User: The target is a CENP-V/GFA domain-containing protein from Parvularculaceae.

Target sequence: MTDLNFQCRCGAVKGVAHDAGGSMGIRVVCYCADCQAFAHFLQCEDEYLDAAGGSDIYQTSPSRLEVTEGKDRLKSVILGPDAKLHRFYASCCMTPIVNTIPGRKLPFAGTLARNYDASRREEVFGAPKTAVFAKYAQGEPVTKAKIATPFLILDLMRRATAEWMSGRSKENVFLDAEDEGLITPHVLTAEERAALDARAAASASERAARA

Starting binder: MKFTEEDLEEFKEKFSKLSGNSFAAQLFVEIVFTLMNGGNPEKIFELLEKYLKHNYPDEDFGEDDEESFFDLLEKMVDEMEDLYKEFLKELFDR

Modelled complex:
Amino acid sequence: MTDLNFQCRCGAVKGVAHDAGGSMGIRVVCYCADCQAFAHFLQCEDEYLDAAGGSDIYQTSPSRLEVTEGKDRLKSVILGPDAKLHRFYASCCMTPIVNTIPGRKLPFAGTLARNYDASRREEVFGAPKTAVFAKYAQGEPVTKAKIATPFLILDLMRRATAEWMSGRSKENVFLDAEDEGLITPHVLTAEERAALDARAAASASERAARA
Amino acid sequence: MKFTEEDLEEFKEKFSKLSGNSFAAQLFVEIVFTLMNGGNPEKIFELLEKYLKHNYPDEDFGEDDEESFFDLLEKMVDEMEDLYKEFLKELFDR
Repeated sequence: MTDLNFQCRCGAVKGVAHDAGGSMGIRVVCYCADCQAFAHFLQCEDEYLDAAGGSDIYQTSPSRLEVTEGKDRLKSVILGPDAKLHRFYASCCMTPIVNTIPGRKLPFAGTLARNYDASRREEVFGAPKTAVFAKYAQGEPVTKAKIATPFLILDLMRRATAEWMSGRSKENVFLDAEDEGLITPHVLTAEERAALDARAAASASERAARA
Repeated sequence: MKFTEEDLEEFKEKFSKLSGNSFAAQLFVEIVFTLMNGGNPEKIFELLEKYLKHNYPDEDFGEDDEESFFDLLEKMVDEMEDLYKEFLKELFDR
């Protein structure tokens, strides 16, 4: 059992991923439009997106995540009227922390690998297993898609089934904070989301013009 | 608690009669029993793959689209949650 510390960029928000690098998590690089938009919403794209717009994600069950300091600095955003995920960030330094599915049916939490202890994270997590949603990459994906989507869904359902059987599927400290009224999600309008998508596209064109 | 092969077949038969999708119900019971008896990940992955191929044979799993991914996932979660609730009722009513 390996615990791995994470923190926001300024250090005010700290947490732990329990059983890090085990069979209940997977490291992927996500190129989806939502992950790109989230980085641009936080204005951290230069630090958190790779050259093709990929986010380095350690995806695990919310039951494995604990916030140990700075919970009062967390805010959440929903990236548009139809967006599926609640995305939590440290408002002190605009650091992405976790993306999670509301409703507590499916235990799903995407964390940012970059936030984990740099001296240990590569040994603990290993290299990303695959890219996901690579068709949304801005240019050539830095990490290749190696695992077909159906197998990723099956792996997620395997992990969800294990959480359902262990009685831990509803444990989510981030959704607890929303349910308790400590965090109120900010829902972007369609116009605000379109502006983020335009910024992501412009950023890619600027990088391509410089190369 | 360890469950026998006889327990497994009993629950598979019960669930196939209660479900509108008896094949999926039997696979779900096997997943649960595999987890309760030590949780062989490769066996669980095989069973879920059979479930996916049986219940969604015409789905385009090659489409790498975030919205389609989460829509399919929500559908699968709803179906499996219903089976899980029924399984708990049968397990704890024994």

Expert: Every structure and outcome here comes from computational prediction, not from an assay.

User: The first step changes the binder by Phe69Gly, Phe70Tyr and Glu81Gln. Is the prediction better, worse or a tie?

Expert: Worse. In the starting binder, Phe69 rests on target Phe133, Thr149 and Ile153, Phe70 on target Leu85, Ile101 and Phe108, and Glu81 pairs with target Lys105. The variant cannot be placed reliably. Removing the ring at 69 is a plausible cause, though no replacement is isolated. The starting design remains the current lead.

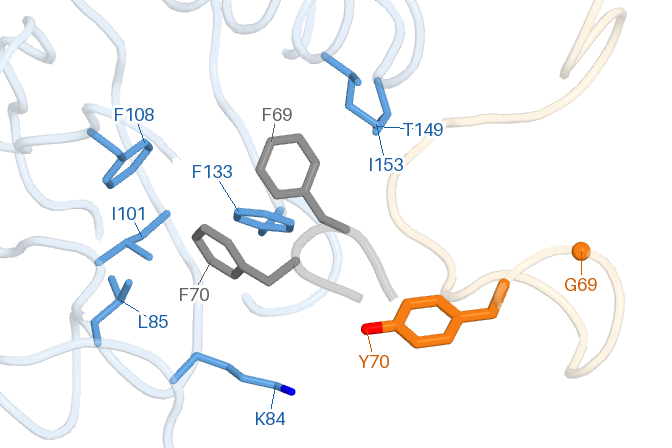
Phe70Tyr and Phe69Gly are overlaid on the earlier pose near target Phe108 and Phe133, with old side chains gray, new ones orange and target residues blue. Only one of the repeated predictions is pictured each time, with dashes for its possible hydrogen bonds; the discussion ignores those that don't recur across predictions.

User: Is predicted binding impaired by Leu48Arg and Leu52Ala?

Expert: Yes, impaired. Binder Leu48 lies against target Met157 and Arg158, and binder Leu52 against target Leu154. No dependable complex emerges after the change. Arginine may repel the target's Arg158, while alanine probably gives up hydrophobic contact.

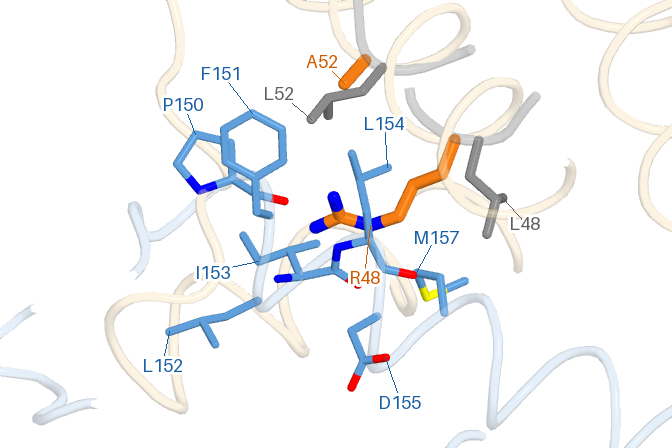
Leu48Arg and Leu52Ala are superimposed on the earlier pose beside target Leu154 and Met157.

User: True or false: with Phe3Leu, the binder is predicted to bind less well than the current lead.

Expert: False; it is predicted to bind about as well. Neither side chain at this loop position keeps contact with the target, which fits the tie. The current lead stays.

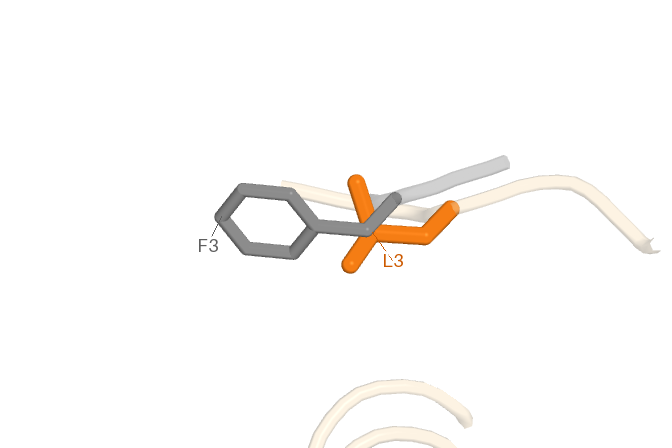
Phe3Leu is shown with no target residue near enough to draw.

User: How would you tag the Glu66Gln and Glu81Leu variant: better, worse or tie?

Expert: Better, by a large predicted margin. Both sit in the binder's fourth helix. Glu66 holds a negative charge near target Asp34; glutamine removes it while still touching target Cys32 and Phe133. Leu81 gives up the salt bridge to target Lys105 but lies against that residue and target Trp164. Relieved repulsion and added hydrophobic contact could each contribute, and both replacements carry forward.

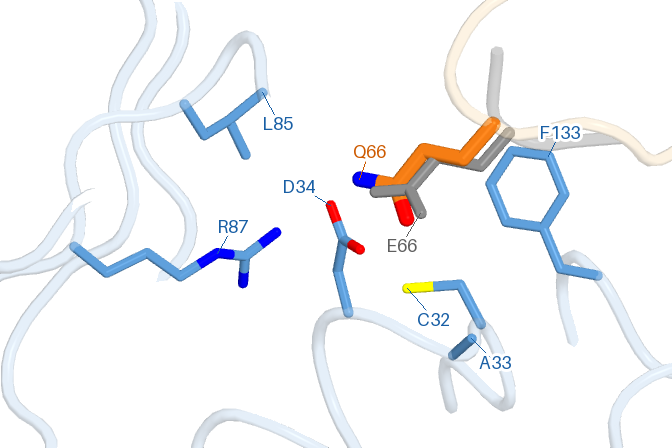
Glu66Gln appears with target Cys32, Asp34 and Phe133.

User: Do Gln66Thr and Glu74Arg impair modelled binding?

Expert: Yes, they do. Binder Thr66 retains contact with target Cys32 and Phe133 and adds a hydrogen bond to Asp34. Binder Glu74 only grazes target Lys84, but arginine puts a positive charge near that lysine. Repulsion there is a reasonable suspect, although threonine may share the blame.

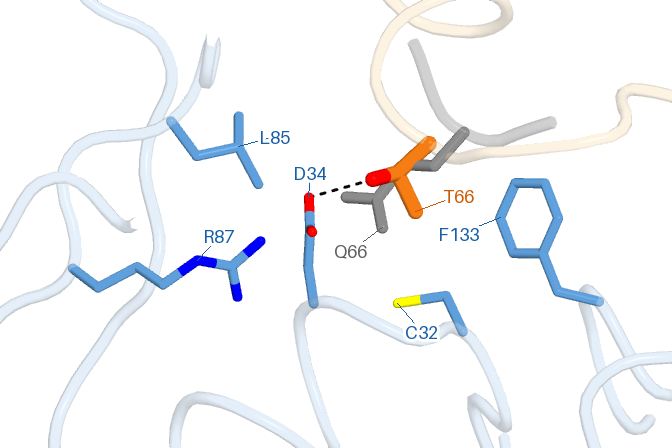
Gln66Thr is drawn beside target Cys32, Asp34 and Phe133.

User: True or false: Leu52Gln, Asp64Glu, Gln66Tyr and Tyr84Trp weaken predicted binding.

Expert: True, it is expected to bind far less well. In the current lead, Leu52 meets target Leu154, Asp64 target Lys135, and Gln66 target Cys32 and Phe133. Binder Tyr84 lies on target Trp164 and Met165 and hydrogen-bonds to the Trp164 backbone. The variant has no trustworthy placement, so losing the tyrosine hydroxyl or the leucine's nonpolar surface is only a possible cause.

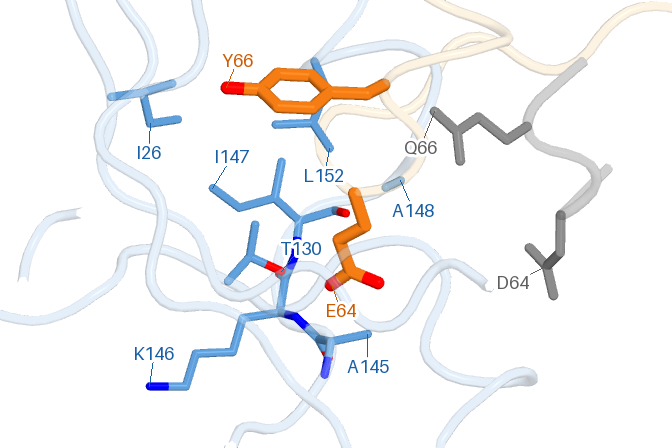
Gln66Tyr and Asp64Glu are laid onto the earlier pose, with target Thr130, Lys146 and Ile147.

User: Better, worse or tie for Pro41Glu?

Expert: Better, the prediction says. Proline in this binder loop has no lasting target contact, whereas glutamate reaches target Arg158 and forms a salt bridge. Binder Phe45 also picks up contact with target Phe151. This lone replacement earns the credit, probably through charge pairing, and joins the current lead.

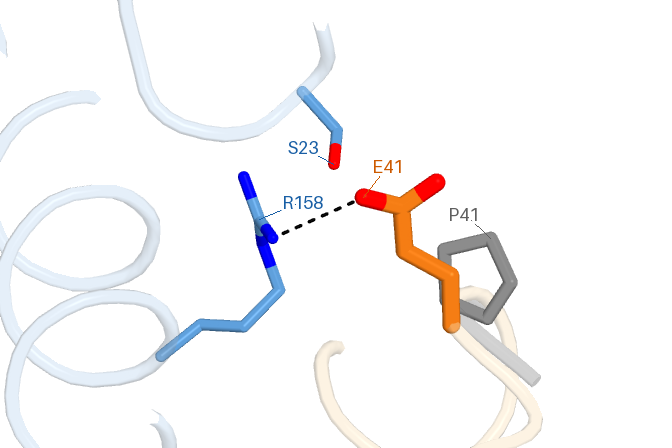
Pro41Glu is shown with target Ser23 and Arg158.

User: Is computed binding impaired by Leu73Ile and Val77Ala?

Expert: Not at all; it is predicted to be enhanced, and both are kept. Binder Ile73 preserves leucine's contacts with target Leu106, Ile153 and Leu156 and adds Met157. One helical turn along, Ala77 keeps target Leu106 and Trp164 but releases Lys105 and Met157. The pair may fit this hydrophobic surface more comfortably despite having less bulk.

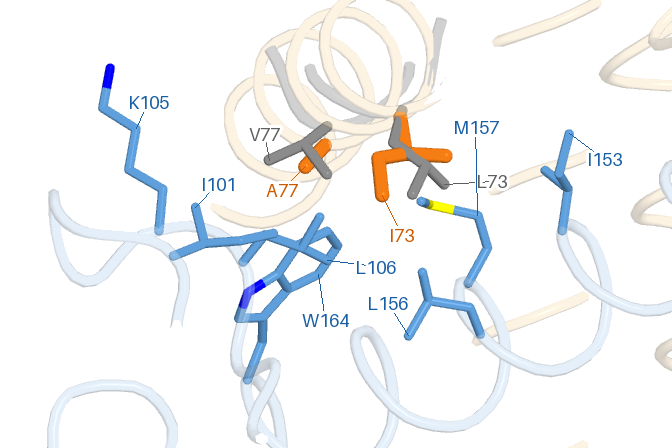
Leu73Ile and Val77Ala appear among target Leu106, Leu156, Met157 and Trp164.

User: True or false: with Ile44Ala, Glu59Phe, Asp64Pro and Glu67Asp, expected binding falls below the current lead's.

Expert: False; predicted binding improves, and all four carry forward. Binder position 44 shifts from target Arg158 to Leu154, while binder Ile31 gains target Leu154 and Thr161, suggesting that the helices resettle. Pro64 trades a backbone hydrogen bond to target Tyr136 for contact with Phe133. Binder position 59 has no stable partner before or after, and position 67 goes from brushing target Asp82 to sitting near the like-charged Asp34. These mixed changes do not single out a cause.

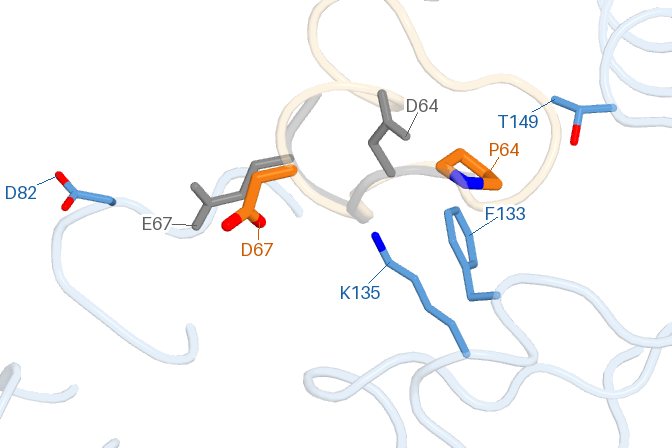
Asp64Pro and Glu67Asp are drawn with target Asp82, Phe133 and Lys135.

User: Which tag fits Phe69Val, Asp71Pro, Ile73Thr and Ala77Ile: better, worse or tie?

Expert: Worse, and by far in the prediction. The current lead's Phe69, Ile73 and Ala77 cover a target surface including Phe133, Leu156 and Leu106, and its Asp71 pairs with target Lys84. No credible arrangement is found for the variant. Proline could distort the fourth helix as it removes that salt bridge, and valine and threonine offer less hydrophobic surface.

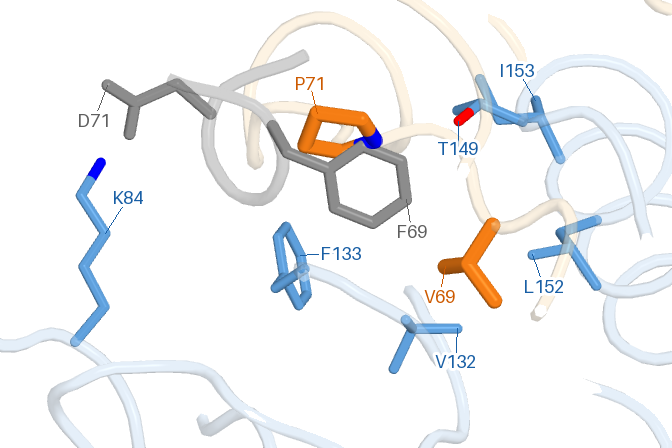
Phe69Val and Asp71Pro are overlaid on the earlier pose near target Lys84, Phe133 and Ile153.

User: Do Phe3Leu, Phe61Ile and Glu63Gln impair predicted binding?

Expert: No, they enhance it, making this the current lead. In the binder's loop, Ile61 keeps the backbone hydrogen bond to target Thr149 and contact with Pro150, but leaves Ile153; binder Phe59 now leans on target Thr149. Gln63 retains its backbone hydrogen bond to target Lys135 and also nestles against it. Binder Leu3 remains off the interface and ties when tried alone, so the loop changes are the likelier source.

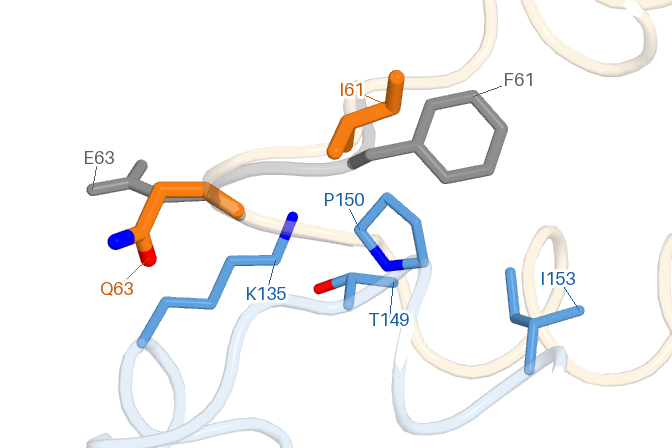
Phe61Ile and Glu63Gln appear beside target Lys135, Thr149 and Pro150.

User: True or false: Ala44Gly, Leu48Ala, Gln63Leu and Phe69Asn reduce modelled binding.

Expert: True, and the predicted drop is large. Binder Ala44 and Leu48 both touch target Leu154, Gln63 meets target Lys135, and Phe69 sits among target Phe133, Thr149, Ile153 and Leu156. The variant's position is uncertain. Trimming the third helix's side chains and making position 69 polar probably strips away much of the hydrophobic contact.

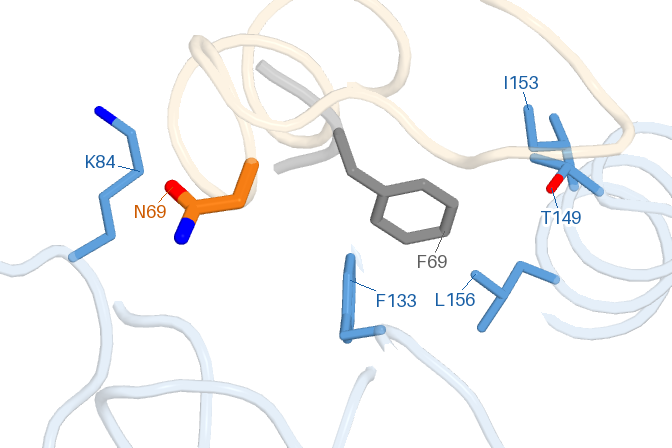
Phe69Asn is superimposed on the earlier pose with target Phe133, Ile153 and Leu156.

User: Tag the Pro64Trp, Gln66Tyr, Ile73Leu and Ala77Val variant: better, worse or tie.

Expert: Much worse, as computed. Binder Trp64 rests on target Thr149, which proline only skims. Tyr66 loses glutamine's hydrogen bond to the target's Ala33 backbone but gains one to Arg87. Leu73 releases target Met157, while Val77 adds target Lys105, Met157 and Trp164. Farther away, binder Glu41 loses its salt bridge to target Arg158, so the added bulk may shift the binder at a cost the new contacts cannot repay.

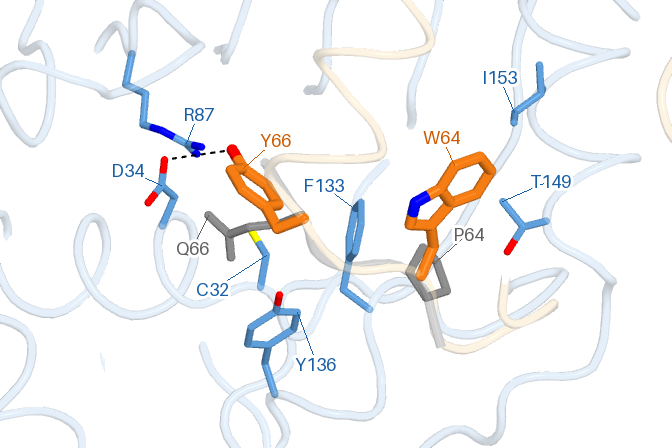
Gln66Tyr and Pro64Trp are shown with target Asp34, Arg87 and Thr149.

User: Is expected binding impaired by Phe70Tyr, Glu74Ile and Leu88Ile?

Expert: Yes, impaired. Binder Tyr70 keeps target Leu85 and Phe108 but exchanges Ile101 and Phe133 for Lys84. Ile74 touches target Ile101 as glutamate does, and binder position 88 stays out of contact. Binder Asp67 also approaches target Asp34. That repulsion or the ring's altered seating could matter, but neither is isolated.

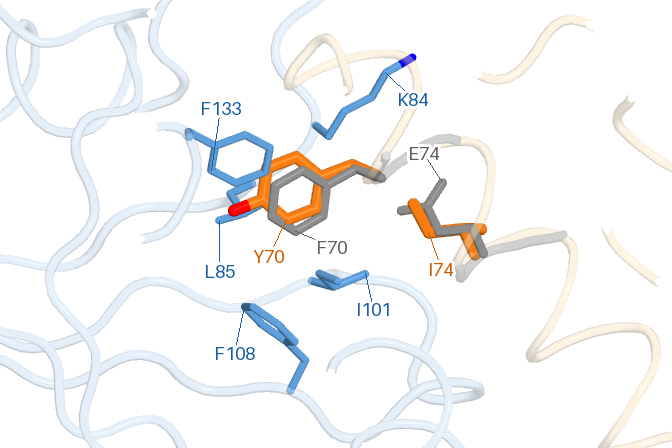
Phe70Tyr and Glu74Ile are drawn near target Lys84, Ile101 and Phe108.

User: True or false: with Phe70Tyr, Ile73Leu and Phe92Lys, predicted binding no longer matches the current lead's.

Expert: False; it is modelled as about equal, so the current lead stays. Binder Tyr70 swaps target Phe133 for Lys84 but this time retains Ile101. Leu73 loses target Met157, binder position 92 has no persistent contact either way, and binder Asp65 trades a hydrogen bond to target Tyr136 for a salt bridge to Lys135. Tyr70 and Leu73 thus seem tolerable, and may not explain the earlier losses by themselves.

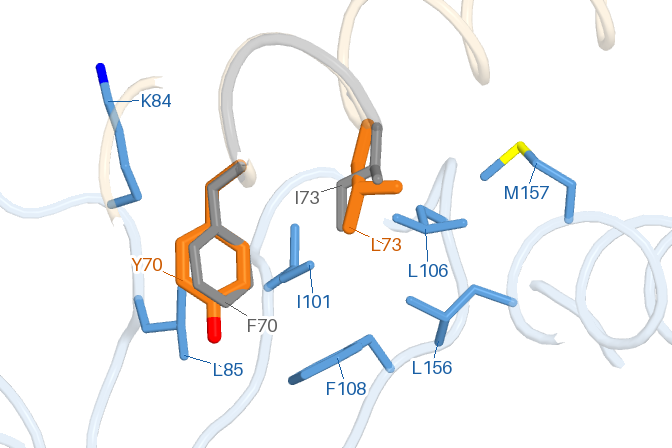
Phe70Tyr and Ile73Leu appear with target Ile101, Leu106 and Met157.

User: Is the tag for Ser19Tyr with Thr34Ser better, worse or tie?

Expert: Worse, by prediction. Binder position 19 stays clear of the target, while Ser34 makes a hydrogen bond to target Arg158 that threonine lacks. However, binder Leu35 and Met36 let go of target Met165, and binder Phe45 of target Leu154. Those hydrophobic losses may outweigh the polar gain.

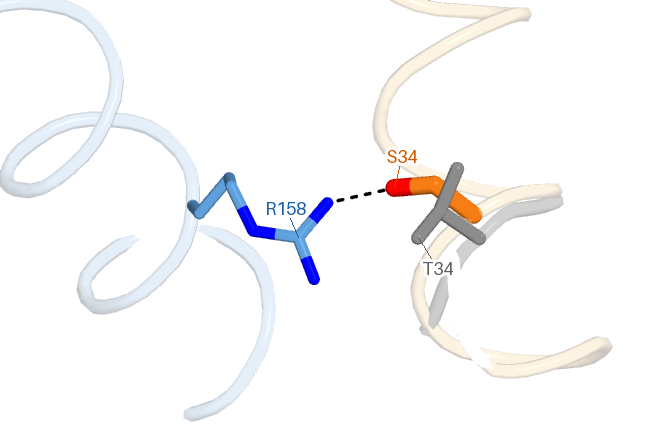
Thr34Ser is shown beside target Arg158.

User: Do Met36Glu, Glu49Ser, Gln63Asn and Glu74Val impair computed binding?

Expert: Yes, they do. Binder Glu36 scarcely reaches target Met165, where methionine rests, and Val74 has only a glancing hold on target Ile101, glutamate's partner. Asn63 preserves the contacts with target Lys135, and binder position 49 remains unengaged. Binder Leu35 again loses target Met165, and binder Glu41 and Phe45 lose target Leu154, so looser packing is a plausible reason.

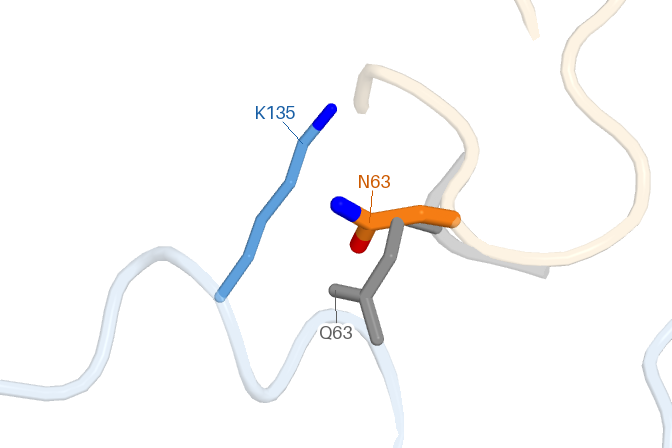
Gln63Asn is drawn with target Lys135.

User: True or false: Ile31Leu, Phe45Gln, Gln66Ile and Ile73Met lower predicted binding.

Expert: True, it is expected to bind much less well. Binder Ile66 still touches target Cys32 and Phe133 but loses the hydrogen bonds to Ala33, Asp34 and Tyr136. Leu31 gives up target Leu154 and Thr161, Gln45 loses target Pro150, and Met73 exchanges target Leu106 for Ile153. The salt bridge from binder Glu41 also disappears, so the damage is probably shared.

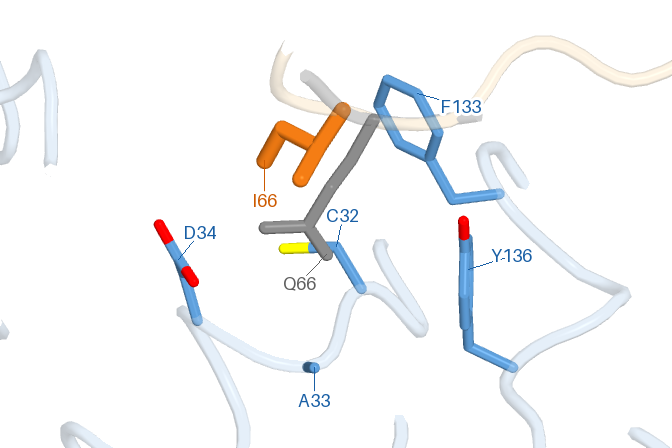
Gln66Ile appears among target Ala33, Asp34, Phe133 and Tyr136.

User: Which design comes out best overall?

Expert: The current lead, which is predicted to bind far better than the start. It carries Phe3Leu, Pro41Glu, Ile44Ala, Glu59Phe, Phe61Ile, Glu63Gln, Asp64Pro, Glu66Gln, Glu67Asp, Leu73Ile, Val77Ala and Glu81Leu.

Final sequence: MKLTEEDLEEFKEKFSKLSGNSFAAQLFVEIVFTLMNGGNEEKAFELLEKYLKHNYPDFDIGQPDQDSFFDLIEKMADEMLDLYKEFLKELFDR

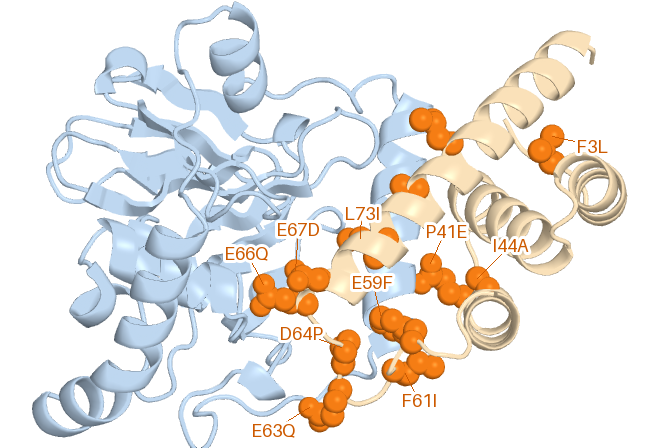
The whole final complex shows the target in pale blue, the binder in pale orange and side chains that differ from the start as orange spheres.

User: What does this target want from a binder?

Expert: The predictions favor a broad hydrophobic face. On the binder's fourth helix, that means aromatic rings at 69 and 70 against target Phe133, Ile153 and Phe108, Ile73 with a small Ala77 over target Leu106, and Met80, Leu81 and Tyr84 around target Trp164. Binder Ile31, Leu35, Met36, Phe45 and Leu48 cover the target helix from Pro150 to Met165.

Around that face, they favor matched polar groups: glutamate at binder 41 for target Arg158, neutral, hydrogen-bonding glutamine at binder 66 beside target Asp34, and a loop whose backbone meets target Lys135 and Thr149. Binder Asp71 and Asp78 pair with target Lys84 and Lys105. Only Pro41Glu shows its benefit alone; the other preferences are inferred from contacts and grouped replacements.

The predictions argue against shrinking binder Phe69, putting proline within the fourth helix, making the hydrophobic face charged, and placing positive side chains near target Lys84 or Arg158.